The target was a tetratricopeptide repeat protein from Gimesia.

Target sequence: MPGVEFAARKAVALAGLGKLDEALTVMEPFSDPSKIPHWLYLSRLADVYETGGELERSLECRAQAYEADIGNSALQLSYANALLRMDRDLQRAGQLVEELEQQKLSDQQETILPLVKGLLELNRGNYREAVNQCTEAVNRLKPYVANQAYSRLYADNARAYTAIALAELGEMEEAERLFQSALPRLEALKSKRTIERYQQAVQRSQT

Starting nanobody, numbered sequentially along the chain: EVQLVESGGGLVQAGGSLRLSCVASGITFGNDLMAWYRQPPGNERDWVATIIGDRASYADSVKGRFTVSRDNAKNTLYLQMNSLEPEDTATYYCWDDGNVIWGQGTLVTVSS

Backbone model:
């Protein structure tokens, strides 16, 4: 039997190919809380749903995982990011960010925390601070983007959020440049919410 | 070439304590998932404890009695078992999720 982390990587790959049912079948052996920690199963299942485009089910899994293992910084980070990406429960997302700032974080978590903080400030309407935080995120990710697909994804998200914030601030040339740099990956991953947010920000700035 | 070797099992009276060790060779421990499982006589292998990074999780039957820890400098995973009960009698296995490998197992027998 493969390990849970290997199975999760396979399931995420299947979900990305549009084979969500097969991905869920791969994960089913781990659903028994007597076999692995249940928060671990829920966290990995949330990744599978997210990749498969089932964002509501993914968010439900992340909330349940967080409740199942309070104080887990990996769960706090992923839950905050999910809430913010769906523009949900801004107060809860802010609380999670505050909890994260009080904890010792891994190098990887320290690298992506500014992205989550930037999106928090973007959703609060604090556009200059969102630019500052997302720019910090791109800078922290830069050493890793050549060799890590995950870091490339986060950097493109940070550039997109920066572009949205700059458009709201009326800085349109830089906003468009940054958005176009991120757009190919946003389209490949079907990140419709982020693309729509940018379009709306541009429309608002022209009014 | 990759091996996990458990040790520290033996016969102990109910209420006693044991510390199990799992030494890895051919790999270097990181922050990846490692776990302890146990197989009671005539039964399937059951999950006992998991460690990912510094975060430990436990099966309900061992919470408060068992502690998993890891020393990456020594490539060793530990299981401290306190307040042992006859129901804890099993062969205990170390699991490395990243390499998909089991150790040989170490027998723990808890007498009444």
């Amino acid at each position: 039997m493969p390990g849970v982390e290997f199975a999760a990587r396979k399931a995420v790959a299947l979900a990305g190919l549009g084979k969500l049912d097969e991905a869920l079948t791969v994960m089913e052996p781990f659903s028994d809380p007597s076999k692995i920690p249940h928060w671990l199963y829920l966290s990995r299942l949330a990744d599978v749903y997210e990749t498969g485009g089932e964002l509501e089910r993914s968010l439900e899994c992340r909330a349940q995982a967080y409740e199942a293992d309070i104080g887990n910084s990996a769960l706090q980070l992923s839950y905050a990011n999910a809430l913010l990406r769906m523009d949900r429960d801004l107060q809860r997302a802010g609380q999670l960010v505050e909890e994260l700032e009080q904890q010792k974080l891994s190098d990887q978590q320290e690298t992506i925390l500014p992205l989550v903080k930037g999106l928090l400030e973007l959703n609060r309407g604090n556009y200059r601070e969102a630019v500052n935080q997302c720019t910090e995120a791109v800078n922290r990710l830069k050493p890793y983007v050549a060799n890590q697909a995950y870091s490339r994804l986060y950097a493109d998200n940070a550039r997109a959020y920066t572009a949205i914030a700059l458009a709201e601030l009326g800085e349109m040339e830089e906003a468009e440049r940054l958005f176009q740099s991120a757009l190919p990956r946003l389209e490949a991953l079907k990140s419709k919410r982020t693309i729509e947010r940018y379009q709306q920000a541009v429309q608002r700035s022209q009014t | 070439e990759v091996q996990l070797v458990e040790s520290g099992g033996g016969l102990v009276q109910a209420g006693g304590s044991l510390r199990l060790s799992c030494v890895a060779s051919g790999i270097t421990f990181g922050n990846d998932l490692m776990a302890w499982y146990r197989q009671p006589p005539g039964n399937e292998r059951d999950w006992v404890a998991t460690i990912i990074g510094d975060r430990a999780s436990y099966a309900d039957s061992v919470k408060g009695r068992f502690t998993v820890s890891r020393d990456n400098a020594k490539n060793t995973l530990y299981l401290q078992m306190n307040s042992l009960e006859p129901e804890d009698t099993a062969t205990y296995y170390c699991w490395d999720d990243g390499n998909v490998i089991w150790g040989q197992g170490t027998l723990v027998t808890v007498s009444s």

Nothing here was measured, since all structures and effects on binding came from computational prediction.

The first mutant was R55Q/D97Y. In the nanobody's CDR2, R55 formed a salt bridge with target D69, hydrogen-bonded to the backbone of I70 and G71, and lay against N72. In CDR3, D97 touched target G3 and E5 and hydrogen-bonded to the backbone of V4 and E5. The pair was predicted to weaken binding greatly, and the parent sequence was kept. The mutant could not be placed reliably on the target. Lost polar contacts were a likely cause, though this result could not divide the blame between the substitutions.

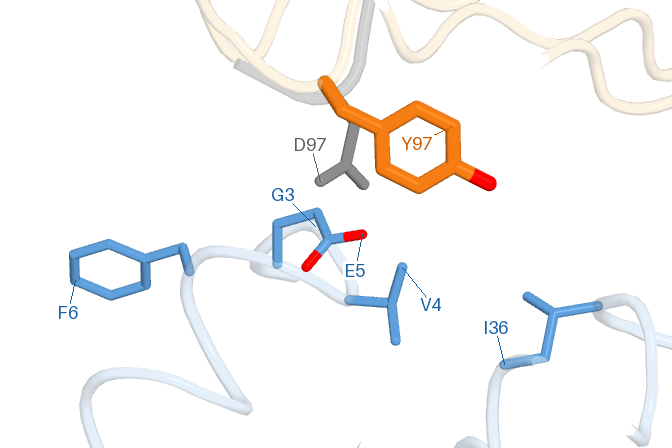
D97Y overlaid on the parent pose near target G3, V4, E5 and F6, with the old side chain in gray, the new one in orange and target residues in blue. In every panel, a dashed line is a polar contact in that particular model; the text counts only contacts that most of the models share.

S57K replaced a CDR2 serine that rested against target P37 and hydrogen-bonded to W39. It was predicted to be very harmful and was dropped. No dependable binding position emerged. Lysine was probably too long to fit where a small hydroxyl had reached the tryptophan.

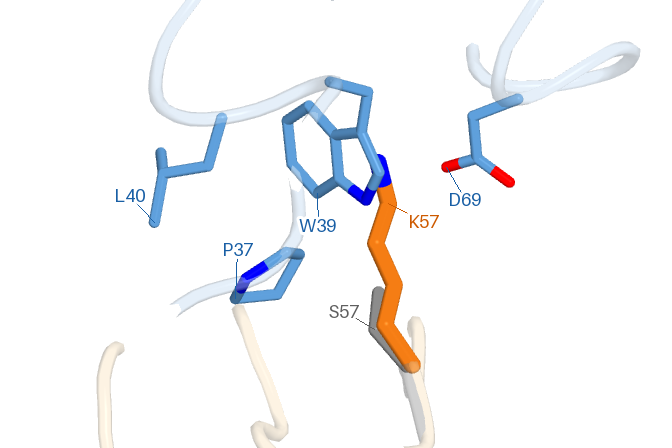
S57K overlaid on the parent pose, with target P37, W39, L40 and D69.

In CDR1, L33F changed a leucine that leaned on target E5. Binding was predicted to weaken, so leucine stayed. The modelled complex was uncertain, but a rigid aromatic ring may have suited this space less well than a branched aliphatic chain.

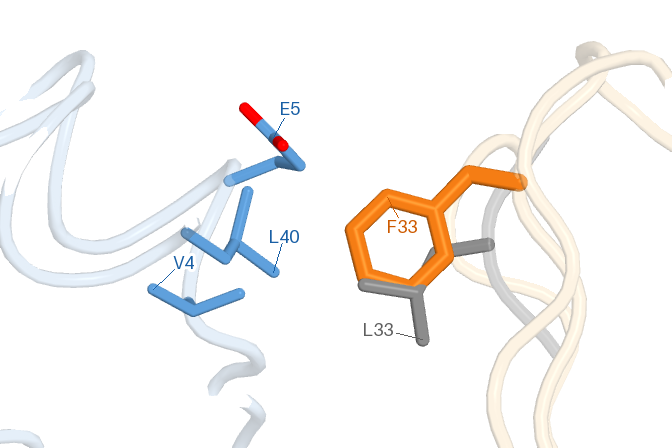
L33F beside target V4, E5 and L40.

L33R put a positive charge in place of the same leucine next to target E5. The prediction was much weaker binding, and the mutant was discarded. With no trustworthy pose, there was no evidence of a salt bridge to the glutamate. Opposite charges pair well only when geometry allows, and arginine may have been too long.

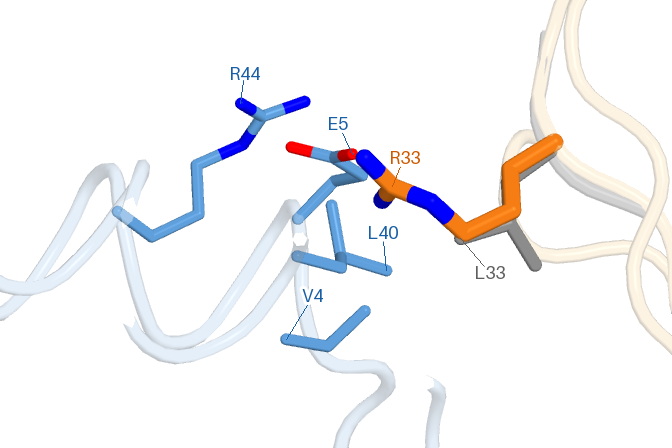
L33R overlaid on the parent pose, with target V4, E5, L40 and R44.

I52V shortened a CDR2 side chain that touched target W39 and L40. This was predicted to strengthen binding, and the mutant became the parent sequence. V52 still met W39 but no longer reached L40, and the nanobody's W95 lost its contact with target G3. These losses did not explain the gain.

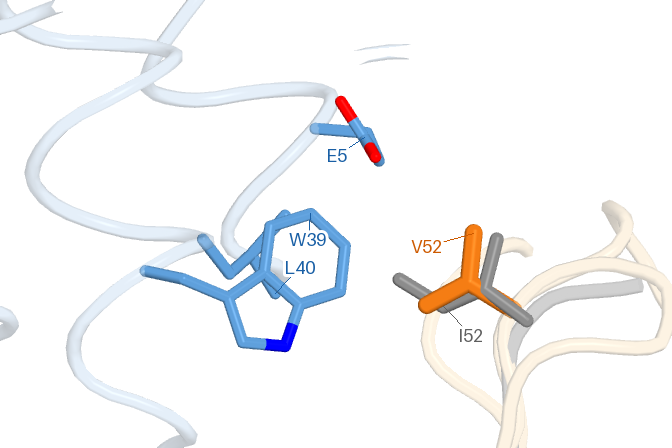
I52V with target E5, W39 and L40.

T50L/G53N altered two CDR2 residues: T50, which sat against target P37, and G53, which had no lasting contact with the target. Together they were predicted to be helpful, and both were carried forward. L50 touched target L40 as well as P37, while N53 found no regular partner. Framework residue W47 also gained hydrogen bonds to the backbone of target P33 and S34. Leucine plausibly covered the nonpolar patch better than threonine, although neither substitution was tested alone.

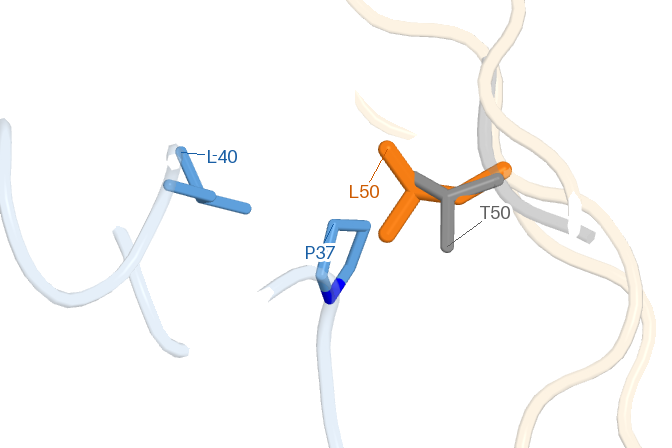
T50L next to target P37 and L40.

N31Q/S57E changed a CDR1 asparagine that only grazed target E5, along with the serine that engaged target P37 and W39. The combination was predicted to weaken binding severely and was rejected. It yielded no credible arrangement of the two proteins. N31Q may have contributed, but taken with S57K, the result suggested that position 57 tolerated long side chains of either charge poorly.

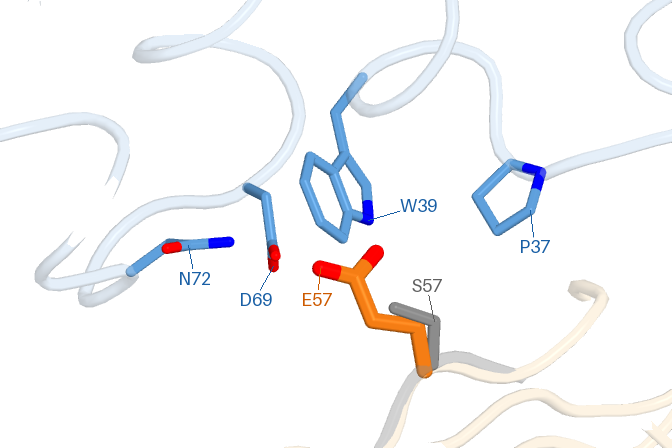
S57E overlaid on the parent pose, with target P37, W39, D69 and N72.

D97L replaced the aspartate that, in this parent sequence, touched target G3 and V4 and hydrogen-bonded to the backbone of V4 and E5. A large loss of binding was predicted, and aspartate was retained. L97 touched V4 and made a main-chain hydrogen bond with E5. The nanobody's W95 regained target G3, and the backbone of its G98 bonded to target R9. However, binder L50, V52 and S57 lost their packing against target L40, W39 and P37, respectively. A leucine side chain cannot accept hydrogen bonds from backbone amides, and losing that anchor may have shifted the whole nanobody.

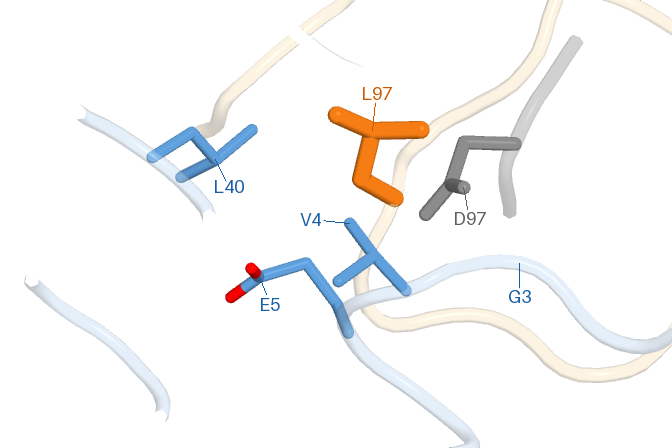
D97L among target G3, V4, E5 and L40.

V100E placed an acid where a CDR3 valine had rested on target P2. Predicted to strengthen binding, it joined the parent sequence. E100 kept the P2 contact, reached G3 and hydrogen-bonded to the G3 backbone. Its methylene groups probably stood in for valine while its carboxylate satisfied an exposed amide near the target's N-terminus.

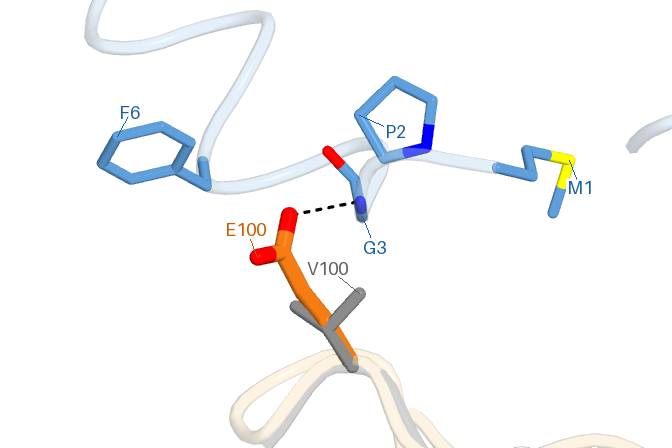
V100E with target M1, P2, G3 and F6.

D97S exchanged the aspartate, still touching target G3 and bonded to the backbone of V4 and E5, for a smaller polar residue. This was predicted to be very harmful and was not kept. The nanobody's placement became uncertain. Polarity alone seemed insufficient, since a short, neutral hydroxyl cannot reproduce the reach and charge of a carboxylate.

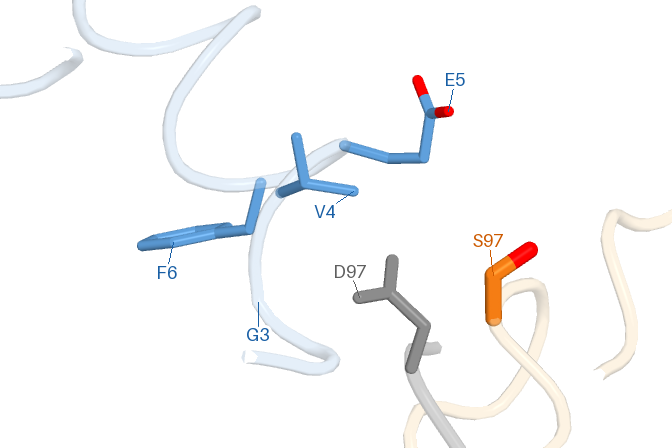
D97S near target G3, V4, E5 and F6.

V52I restored the original isoleucine where valine contacted target W39. The reversal was predicted to be harmless but no help, so valine remained. I52 also touched W39, while binder L50 lost contact with target L40. Valine's earlier advantage apparently depended on the surrounding sequence, which had since changed.

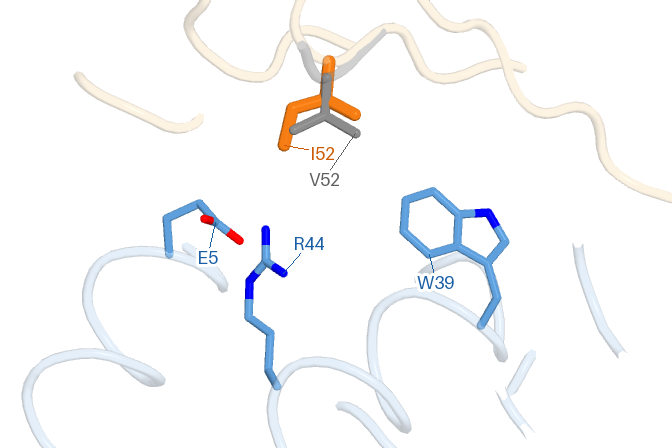
V52I with target E5, W39 and R44.

F29I/V52I paired the same reversal beside target W39 with a substitution at a CDR1 phenylalanine that made no persistent target contact. Predicted binding was essentially unchanged, and the parent sequence stood. I52 now only brushed target W39 and R44, and binder L33 and L50 lost their respective contacts with target E5 and L40. Those individual contacts therefore seemed dispensable in this setting.

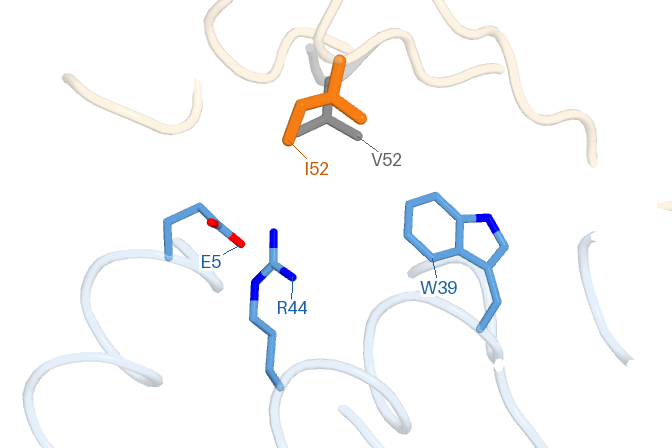
V52I in the double mutant, with target E5, W39 and R44.

L33T/G98A changed the leucine against target E5 and a CDR3 glycine with no stable target contact. The mutant was predicted to weaken binding sharply and was set aside. T33 hydrogen-bonded to target E5, binder D97 also came against E5, and A98 had no consistent partner. Meanwhile, binder D46 lost its packing against target S34, as did E100 against target P2 and G3. The new hydrogen bond evidently did not compensate. Either the loss of leucine or a less flexible backbone beside D97 could have been responsible.

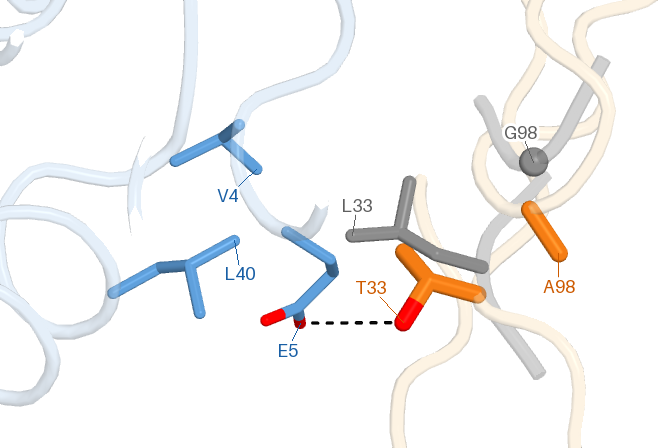
L33T and G98A, with target V4, E5 and L40.

R55Q, now on its own, replaced the arginine that paired with target D69, bonded to the backbone of I70 and G71, and touched N72. It was predicted to be harmful, and arginine stayed. Q55 kept only the N72 contact, probably because glutamine lacks the charge, length and spread of hydrogen-bond donors that this target loop had engaged.

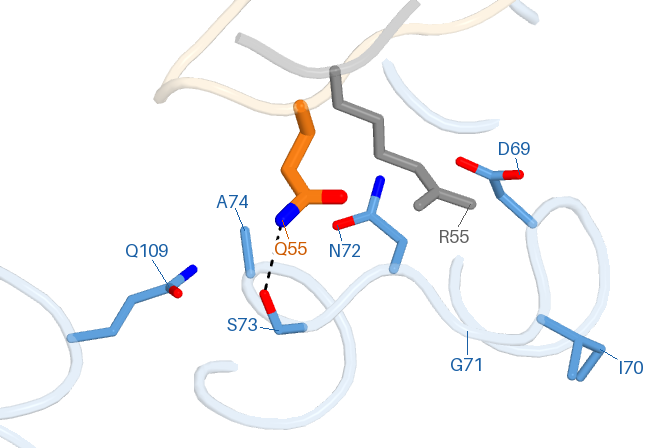
R55Q beside target D69, I70, G71 and N72.

A56P introduced proline at a CDR2 alanine that had no sustained contact with the target. It was predicted to be harmless, with no gain, and was not adopted. P56 likewise found no partner, and binder L50 lost its contact with target L40. The backbone between R55 and S57 appeared to tolerate the added rigidity.

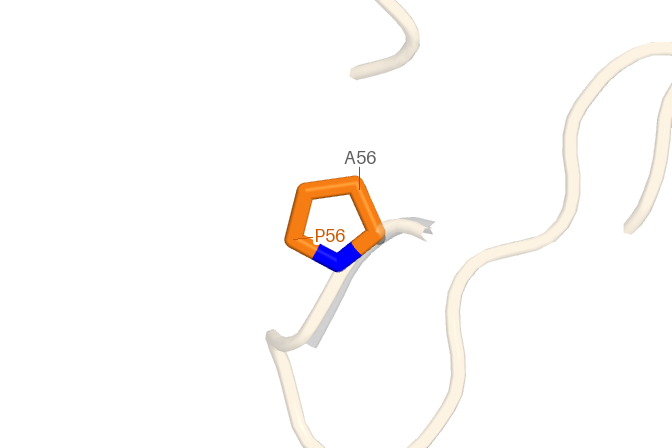
A56P, with no target residue close enough to be drawn.

The best design carried T50L/I52V/G53N/V100E and was predicted to bind far more strongly than the starting nanobody, with a confidently modelled interface.

Final sequence: EVQLVESGGGLVQAGGSLRLSCVASGITFGNDLMAWYRQPPGNERDWVALIVNDRASYADSVKGRFTVSRDNAKNTLYLQMNSLEPEDTATYYCWDDGNEIWGQGTLVTVSS

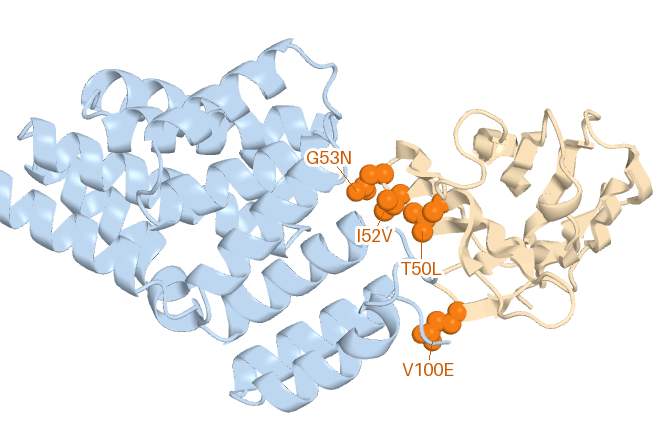
The final complex, with the target in pale blue, the nanobody in pale orange and the side chains that differ from the start as orange spheres.

The predictions favored a binder that held three parts of this target. At the target's N-terminus, they favored acidic side chains that bonded to exposed backbone: D97 for target V4 and E5, and E100 for target G3. Binder Y37, W95 and W102 surrounded target M1, and leucine remained the preferred residue at binder position 33, beside target E5.

Along target P33 to L40, the modelled interface combined hydrogen bonds from framework residues Y37, R45, D46 and W47 with a salt bridge from D46 to target K35. Here the predictions favored leucine at binder position 50, tested only together with N53, valine or isoleucine at 52, and a small serine at 57 to bond with target W39. At the target's D69 to N72 loop, they favored arginine at binder position 55.

The substitutions to avoid, by these predictions, were those that removed the carboxylate at 97 or the arginine at 55, put a long charged side chain at 57, or placed a bulkier residue at 33.